# Changing a minibinder against a YbaB/EbfC family protein

The target was a YbaB/EbfC DNA-binding family protein from Pseudonocardiaceae.

Target sequence: MSGVDRRNVDMLRNEFERQMTNFAENQKRINEVTATAVSPRRELSVTLGPQGTLMELNFLSSAYRRLAKNELSELVMKTIADARGKLNDQLAEIMTPMMPPGLDIKAVLEGKVSAEKLAPDESRLPALLRERLNRG

Starting binder: MLTKEEKKNKKKIEKLRKIALRSLRKIEEEVLLDDDDDDDDIDEEDIEDLKKYLSYKISVQFFKMLLSQ

Modelled complex:
Amino acid sequence: MSGVDRRNVDMLRNEFERQMTNFAENQKRINEVTATAVSPRRELSVTLGPQGTLMELNFLSSAYRRLAKNELSELVMKTIADARGKLNDQLAEIMTPMMPPGLDIKAVLEGKVSAEKLAPDESRLPALLRERLNRG
Amino acid sequence: MLTKEEKKNKKKIEKLRKIALRSLRKIEEEVLLDDDDDDDDIDEEDIEDLKKYLSYKISVQFFKMLLSQ
């Protein structure tokens, strides 16, 4: 391994380590995110945790005594969906600076784009890498 | 010393690191350390492109792990 090859390897490894530190720092912020939504007439509130787990469900008024069971279930589900939207907004704000441009983080979080379709765009593949991979 | 949450974060980052090392090793072995062409020079623009590609692959993997819990 030549001195130029060693320098190039060290430069890339340094970038790798910098990226790992960056993701470790932002992982803490992501794991602390919570979101609370309140139903339109303040009948109940929902709080979701970082993984989208239901942390709290609070009945804020006596409306739950007057709602039919189907109406209450729909209200809870809608309020959870609202909280999920708020959670995804906060996650996107944290993740957008960490991610390459052109990646639609909010669409993926909302389920509009599959995470499994997040492959590197071939137009962004370095020419050098394409040449070397084609040799093999 | 580490809180319960800090330990969980450390484990997630260690998993990301392990997966992302495959991409780094592939670039090193296939592009940087390939001795088939003795005079093949990799310039500064090439290194920056490889850094961006690496950053892209790590970011996508992090995102996938976040979505999968």

All structures and binding effects described here were computed, not measured.

## V31Q+K64Q

We began with V31Q+K64Q, and predicted binding was much weaker. V31, in the binder's first helix, had nestled against target L128, L129 and R132, while K64, in the second helix, had touched target L118. Afterward, the complex could not be modelled reliably. Polar glutamine may suit that leucine patch poorly, but either change could have been responsible.

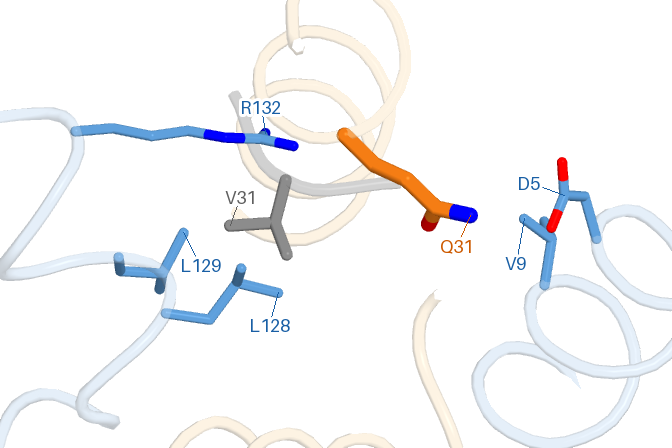
V31Q near target L128, L129 and R132, with the old side chain gray, the new one orange and target residues blue. Only one of the repeated predictions is pictured each time, with dashes for its possible hydrogen bonds; the description keeps to bonds found in a majority of the models.

## I58M

Back on the starting design, I58M was predicted to strengthen binding. In the second helix, isoleucine had touched target F16 and F23. Methionine kept both and also reached Q19 and M20. Its flexible, unbranched chain probably fitted this largely hydrophobic surface more comfortably. This became the best design so far.

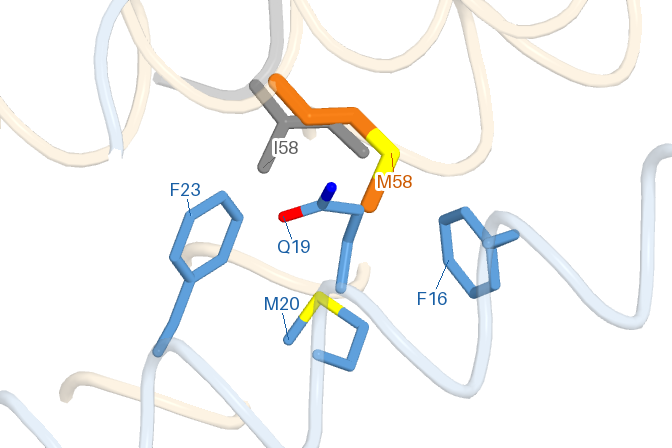
I58M beside target F16, Q19, M20 and F23.

## Y56W+F62V

Y56W+F62V brought a large predicted loss. In the second helix, Y56 had rested against target P100 and P120, and F62 against F23, Q27, I30 and M98. No dependable binding arrangement emerged. Valine may have left a hollow, or tryptophan may have crowded the prolines.

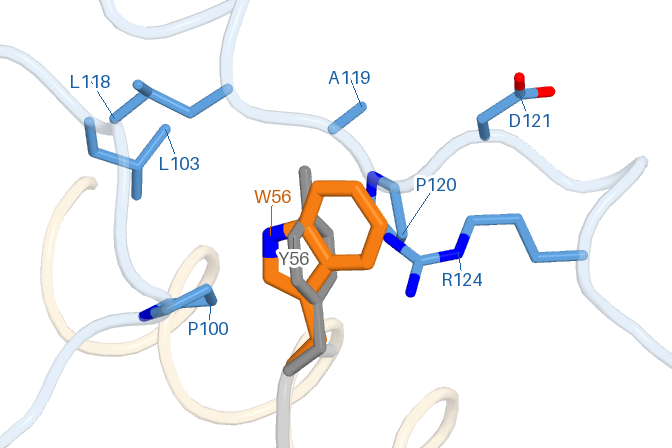
Y56W near target P100, P120 and R124.

## Y53W+V60I

With Y53W+V60I, the design was a better predicted binder. Tryptophan kept the tyrosine's contacts with target L125 and L129 and added P126. Farther along the second helix, valine had touched only target L118, whereas isoleucine also met P100, A119 and P120. Larger hydrophobic side chains plausibly covered these leucines and prolines better, though neither change could be credited alone. Both joined M58 in the best design so far.

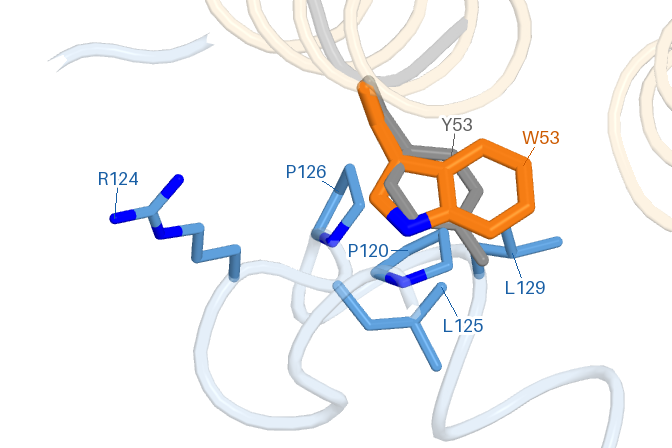
Y53W beside target L125, P126 and L129.

## L32D+K64Y

Predicted binding fell sharply with L32D+K64Y. Near the end of the first helix, L32 had leaned on target N8, V9 and L12. Binder K64 had touched target L118 and hydrogen-bonded to its backbone. The new complex was too uncertain to interpret. Burying aspartate against hydrophobic residues is generally costly, although losing the lysine may also have mattered.

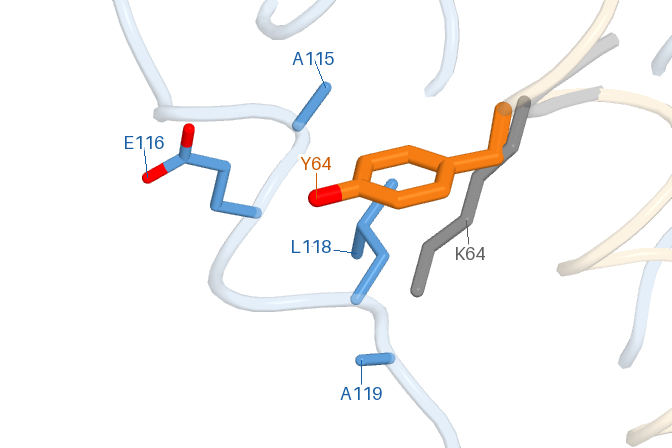
K64Y near target A115, E116, L118 and A119.

## K26I+D37E

K26I+D37E was predicted to diminish binding. In the first helix, lysine had touched target L133, and isoleucine added R132. Position 37, in the binder's loop, made no lasting contact as either acid. Elsewhere, salt bridges appeared, but binder V31 lost its backbone hydrogen bond to target R132, and binder L16 and L21 lost contacts with target phenylalanines. Those shifts may have outweighed the additions.

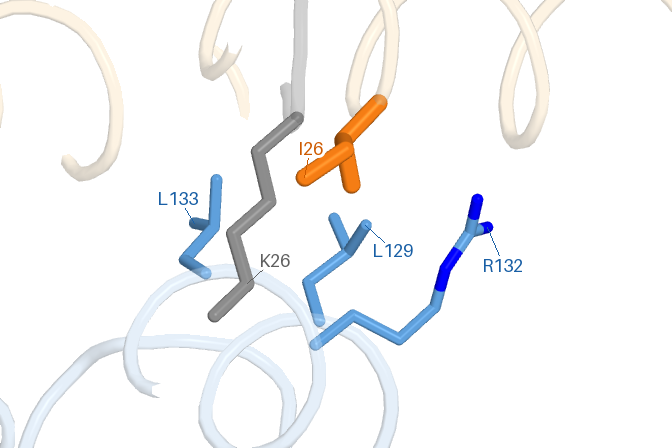
K26I beside target L129, R132 and L133.

## N9Q

N9Q left predicted binding about the same. Early in the first helix, asparagine had touched target Q27 and hydrogen-bonded to N31. The longer glutamine hydrogen-bonded to both, perhaps to little advantage because water competes for such polar groups. The change was not kept.

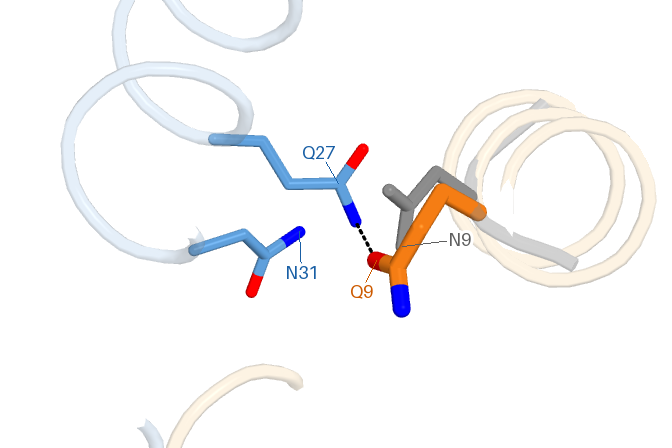
N9Q beside target Q27 and N31.

## I13M+M58L

I13M+M58L gave no clear predicted gain or loss, and was set aside. In the first helix, methionine met target F23, A24 and Q27, just as isoleucine had. Leucine at binder position 58 held target F16 and F23 but gave up Q19 and M20. Methionine's extra reach there was apparently dispensable, unless the other change compensated.

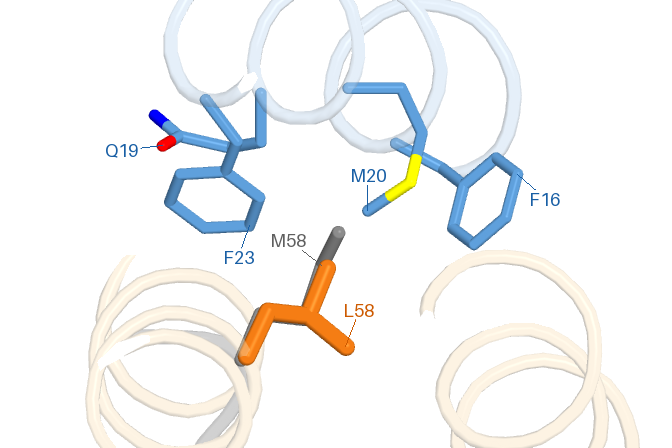
M58L beside target F16, Q19, M20 and F23.

## W53Y+M58I

W53Y+M58I, which restored two starting residues, made a poorer predicted binder. Tyrosine still touched target L125, P126 and L129, so reaching P126 did not require tryptophan. Isoleucine withdrew from target Q19 and M20, and binder I60 lost target P120. The result supported keeping W53 and M58 together, and fitted the earlier predicted gain from I58M alone.

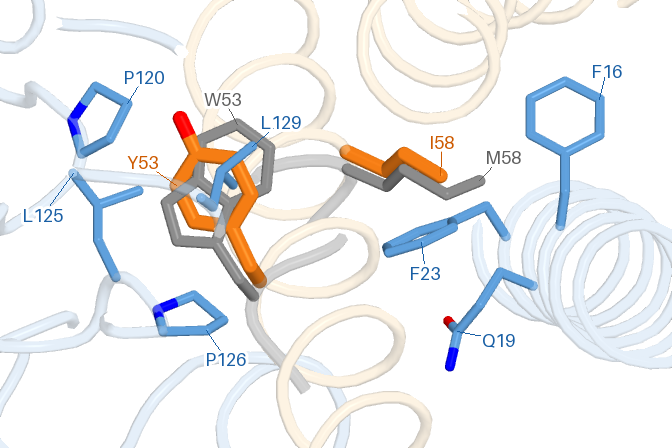
W53Y+M58I with target F16, Q19, F23, L125, P126 and L129.

## Y56E

Y56E was predicted to weaken binding. Tyrosine had lain against target P100 and P101. Glutamate touched P100 and P120 and hydrogen-bonded to the backbone of D121, while binder V31 lost its hold on target R132. Aromatic rings stack well on prolines, and the new hydrogen bond probably could not make up for removing the ring.

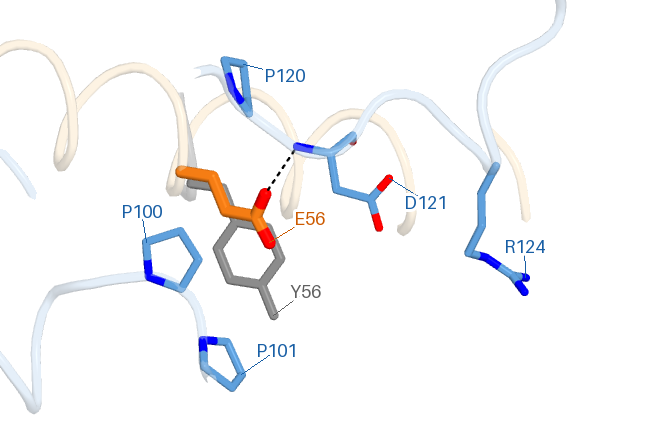
Y56E among target P100, P101, P120 and D121.

## K57R

Predicted binding was essentially unchanged by K57R. Both side chains reached from the second helix to target P120. Each offers a long stem and a positive tip, which probably made them interchangeable. The lysine stayed.

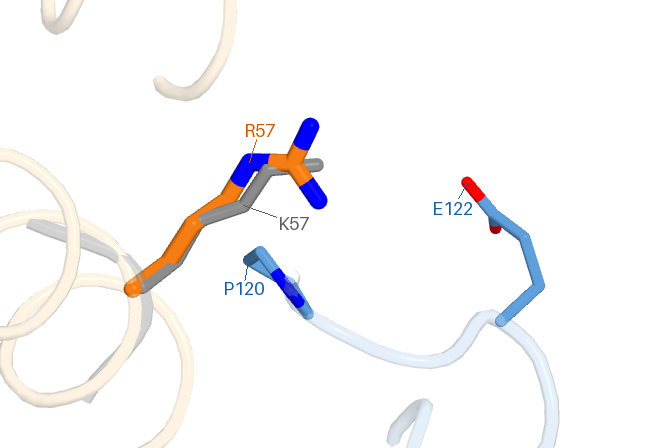
K57R near target P120 and E122.

## L24S+I47F

L24S+I47F produced a far poorer predicted binder. From the first helix, L24 had covered target L12, R13 and F16, and from the second, I47 had met N8 and M11. The binder could no longer be placed with confidence. Small, polar serine may have uncovered a hydrophobic patch, or phenylalanine may have been too bulky.

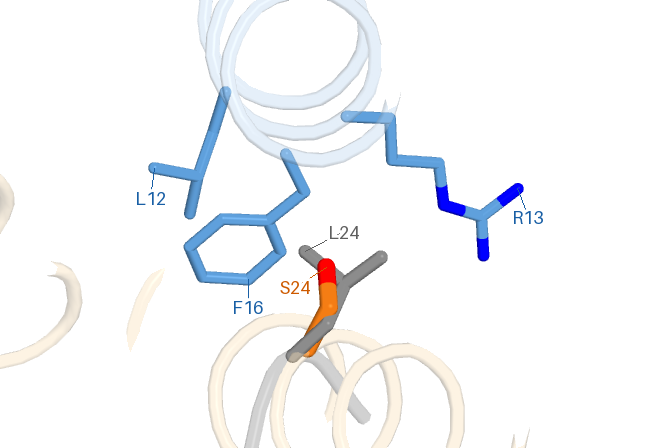
L24S beside target L12, R13 and F16.

## R17W

R17W alone caused a large predicted loss. This first-helix arginine had laid its stem along target F16 and M20 and formed a salt bridge with target E17. With tryptophan, no trustworthy complex emerged. The site seems to suit a slender chain with a charged tip, although this step could not separate lost charge from added bulk.

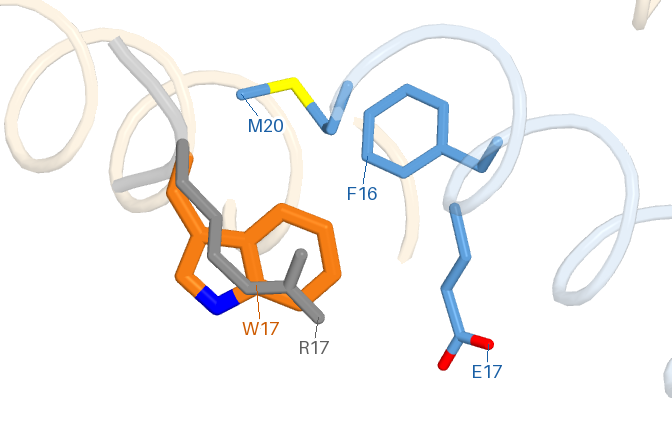
R17W beside target F16, E17 and M20.

## S59L+I60A

Predicted binding was far weaker with S59L+I60A. In the second helix, serine had touched target M99 and hydrogen-bonded to Q19 and the M98 backbone. Leucine touched F23, M98 and M99 but could form neither bond. Next door, alanine kept only target A119, abandoning P100, L118 and P120. Both the missing hydroxyl and the reduced hydrophobic cover were plausible causes.

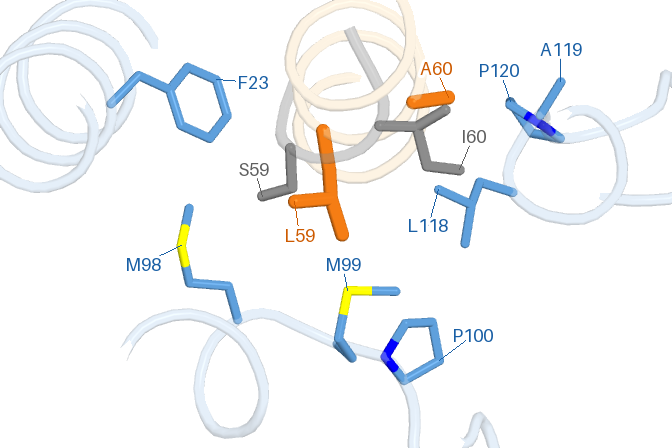
S59L+I60A with target F23, M98, M99, P100, L118, A119 and P120.

## I47S+S55Q

I47S+S55Q was predicted to weaken binding greatly. Binder I47 had sat against target N8 and M11, but serine only grazed M11. Farther along that helix, glutamine still touched target Q19 but lacked the hydrogen bond S55 had made, and binder S59 lost its bond to Q19 too. Thinner packing and disturbed polar contacts may both have contributed.

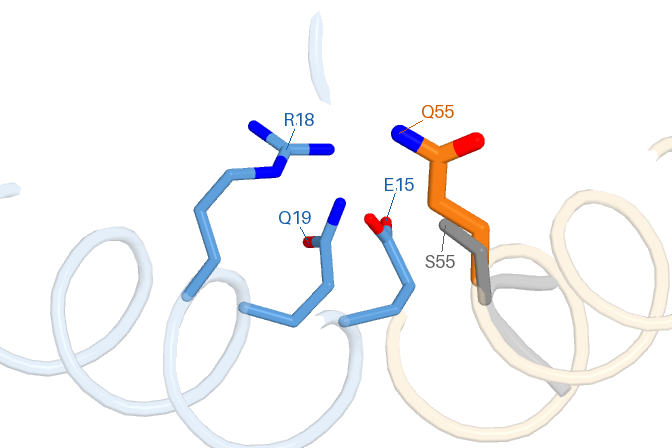
S55Q near target E15, R18 and Q19.

## L21F+L66Q

L21F+L66Q made little difference to predicted binding and was not kept. In the first helix, phenylalanine touched target F16, as leucine had. Near the binder's C-terminus, glutamine preserved the contacts with target I30 and M95 and added a hydrogen bond to Q27. The bond from binder S59 to target Q19 vanished here too, suggesting that it was not essential by itself.

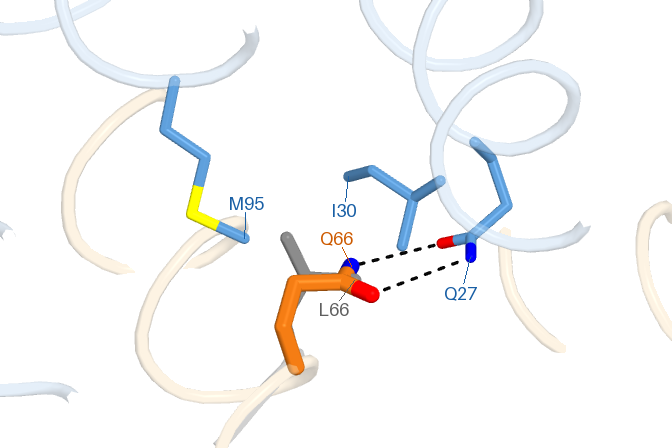
L66Q beside target Q27, I30 and M95.

## F63Y+L67W

The outcome of F63Y+L67W was a predicted loss. Late in the second helix, F63 had nestled among target M95, M99, I105, V108, L109 and L118. Tyrosine retained only M95, I105 and V108. Binder L67 had only brushed the target, while tryptophan met L91 and L109. A hydroxyl may be unwelcome in so hydrophobic a pocket, or the tryptophan may have displaced its neighbor.

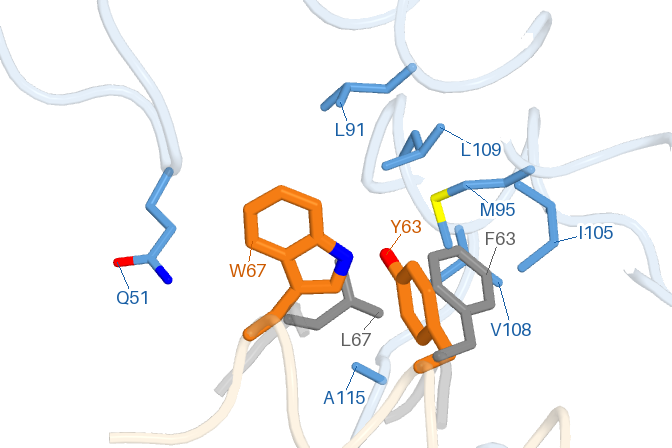
F63Y+L67W with target L91, M95, I105, V108 and L109.

## The final design

The best design overall carried Y53W+I58M+V60I, all in the second helix. Its predicted binding was much stronger than the starting design's, and its interface was modelled with confidence.

Final binder: MLTKEEKKNKKKIEKLRKIALRSLRKIEEEVLLDDDDDDDDIDEEDIEDLKKWLSYKMSIQFFKMLLSQ

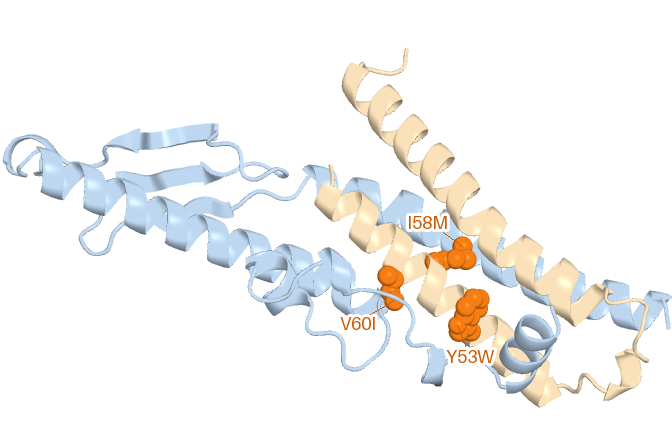
The final complex, with the target pale blue, the binder pale orange and the side chains that differ from the start as orange spheres.

## What this target wants

The predictions favored broad hydrophobic cover from both binder helices. The clearest single improvement was methionine over isoleucine at binder position 58, against target F16 and F23. Binder W53 and I60 were favored as a pair, covering the target's leucines and prolines. Single changes also supported an aromatic ring at binder position 56, beside target P100, and arginine at 17, pairing with target E17.

Paired changes suggested, less directly, keeping aliphatic side chains at binder positions 24, 31, 32 and 47, phenylalanines at 62 and 63, small hydrogen-bonding serines at 55 and 59, and lysine at 64. Similar side chains were tolerated at binder positions 9 and 57.

The predictions argued against shrinking hydrophobic anchors, making them polar, or trading the R17 salt bridge for bulk. An added hydrogen bond or salt bridge was no assurance of a predicted gain.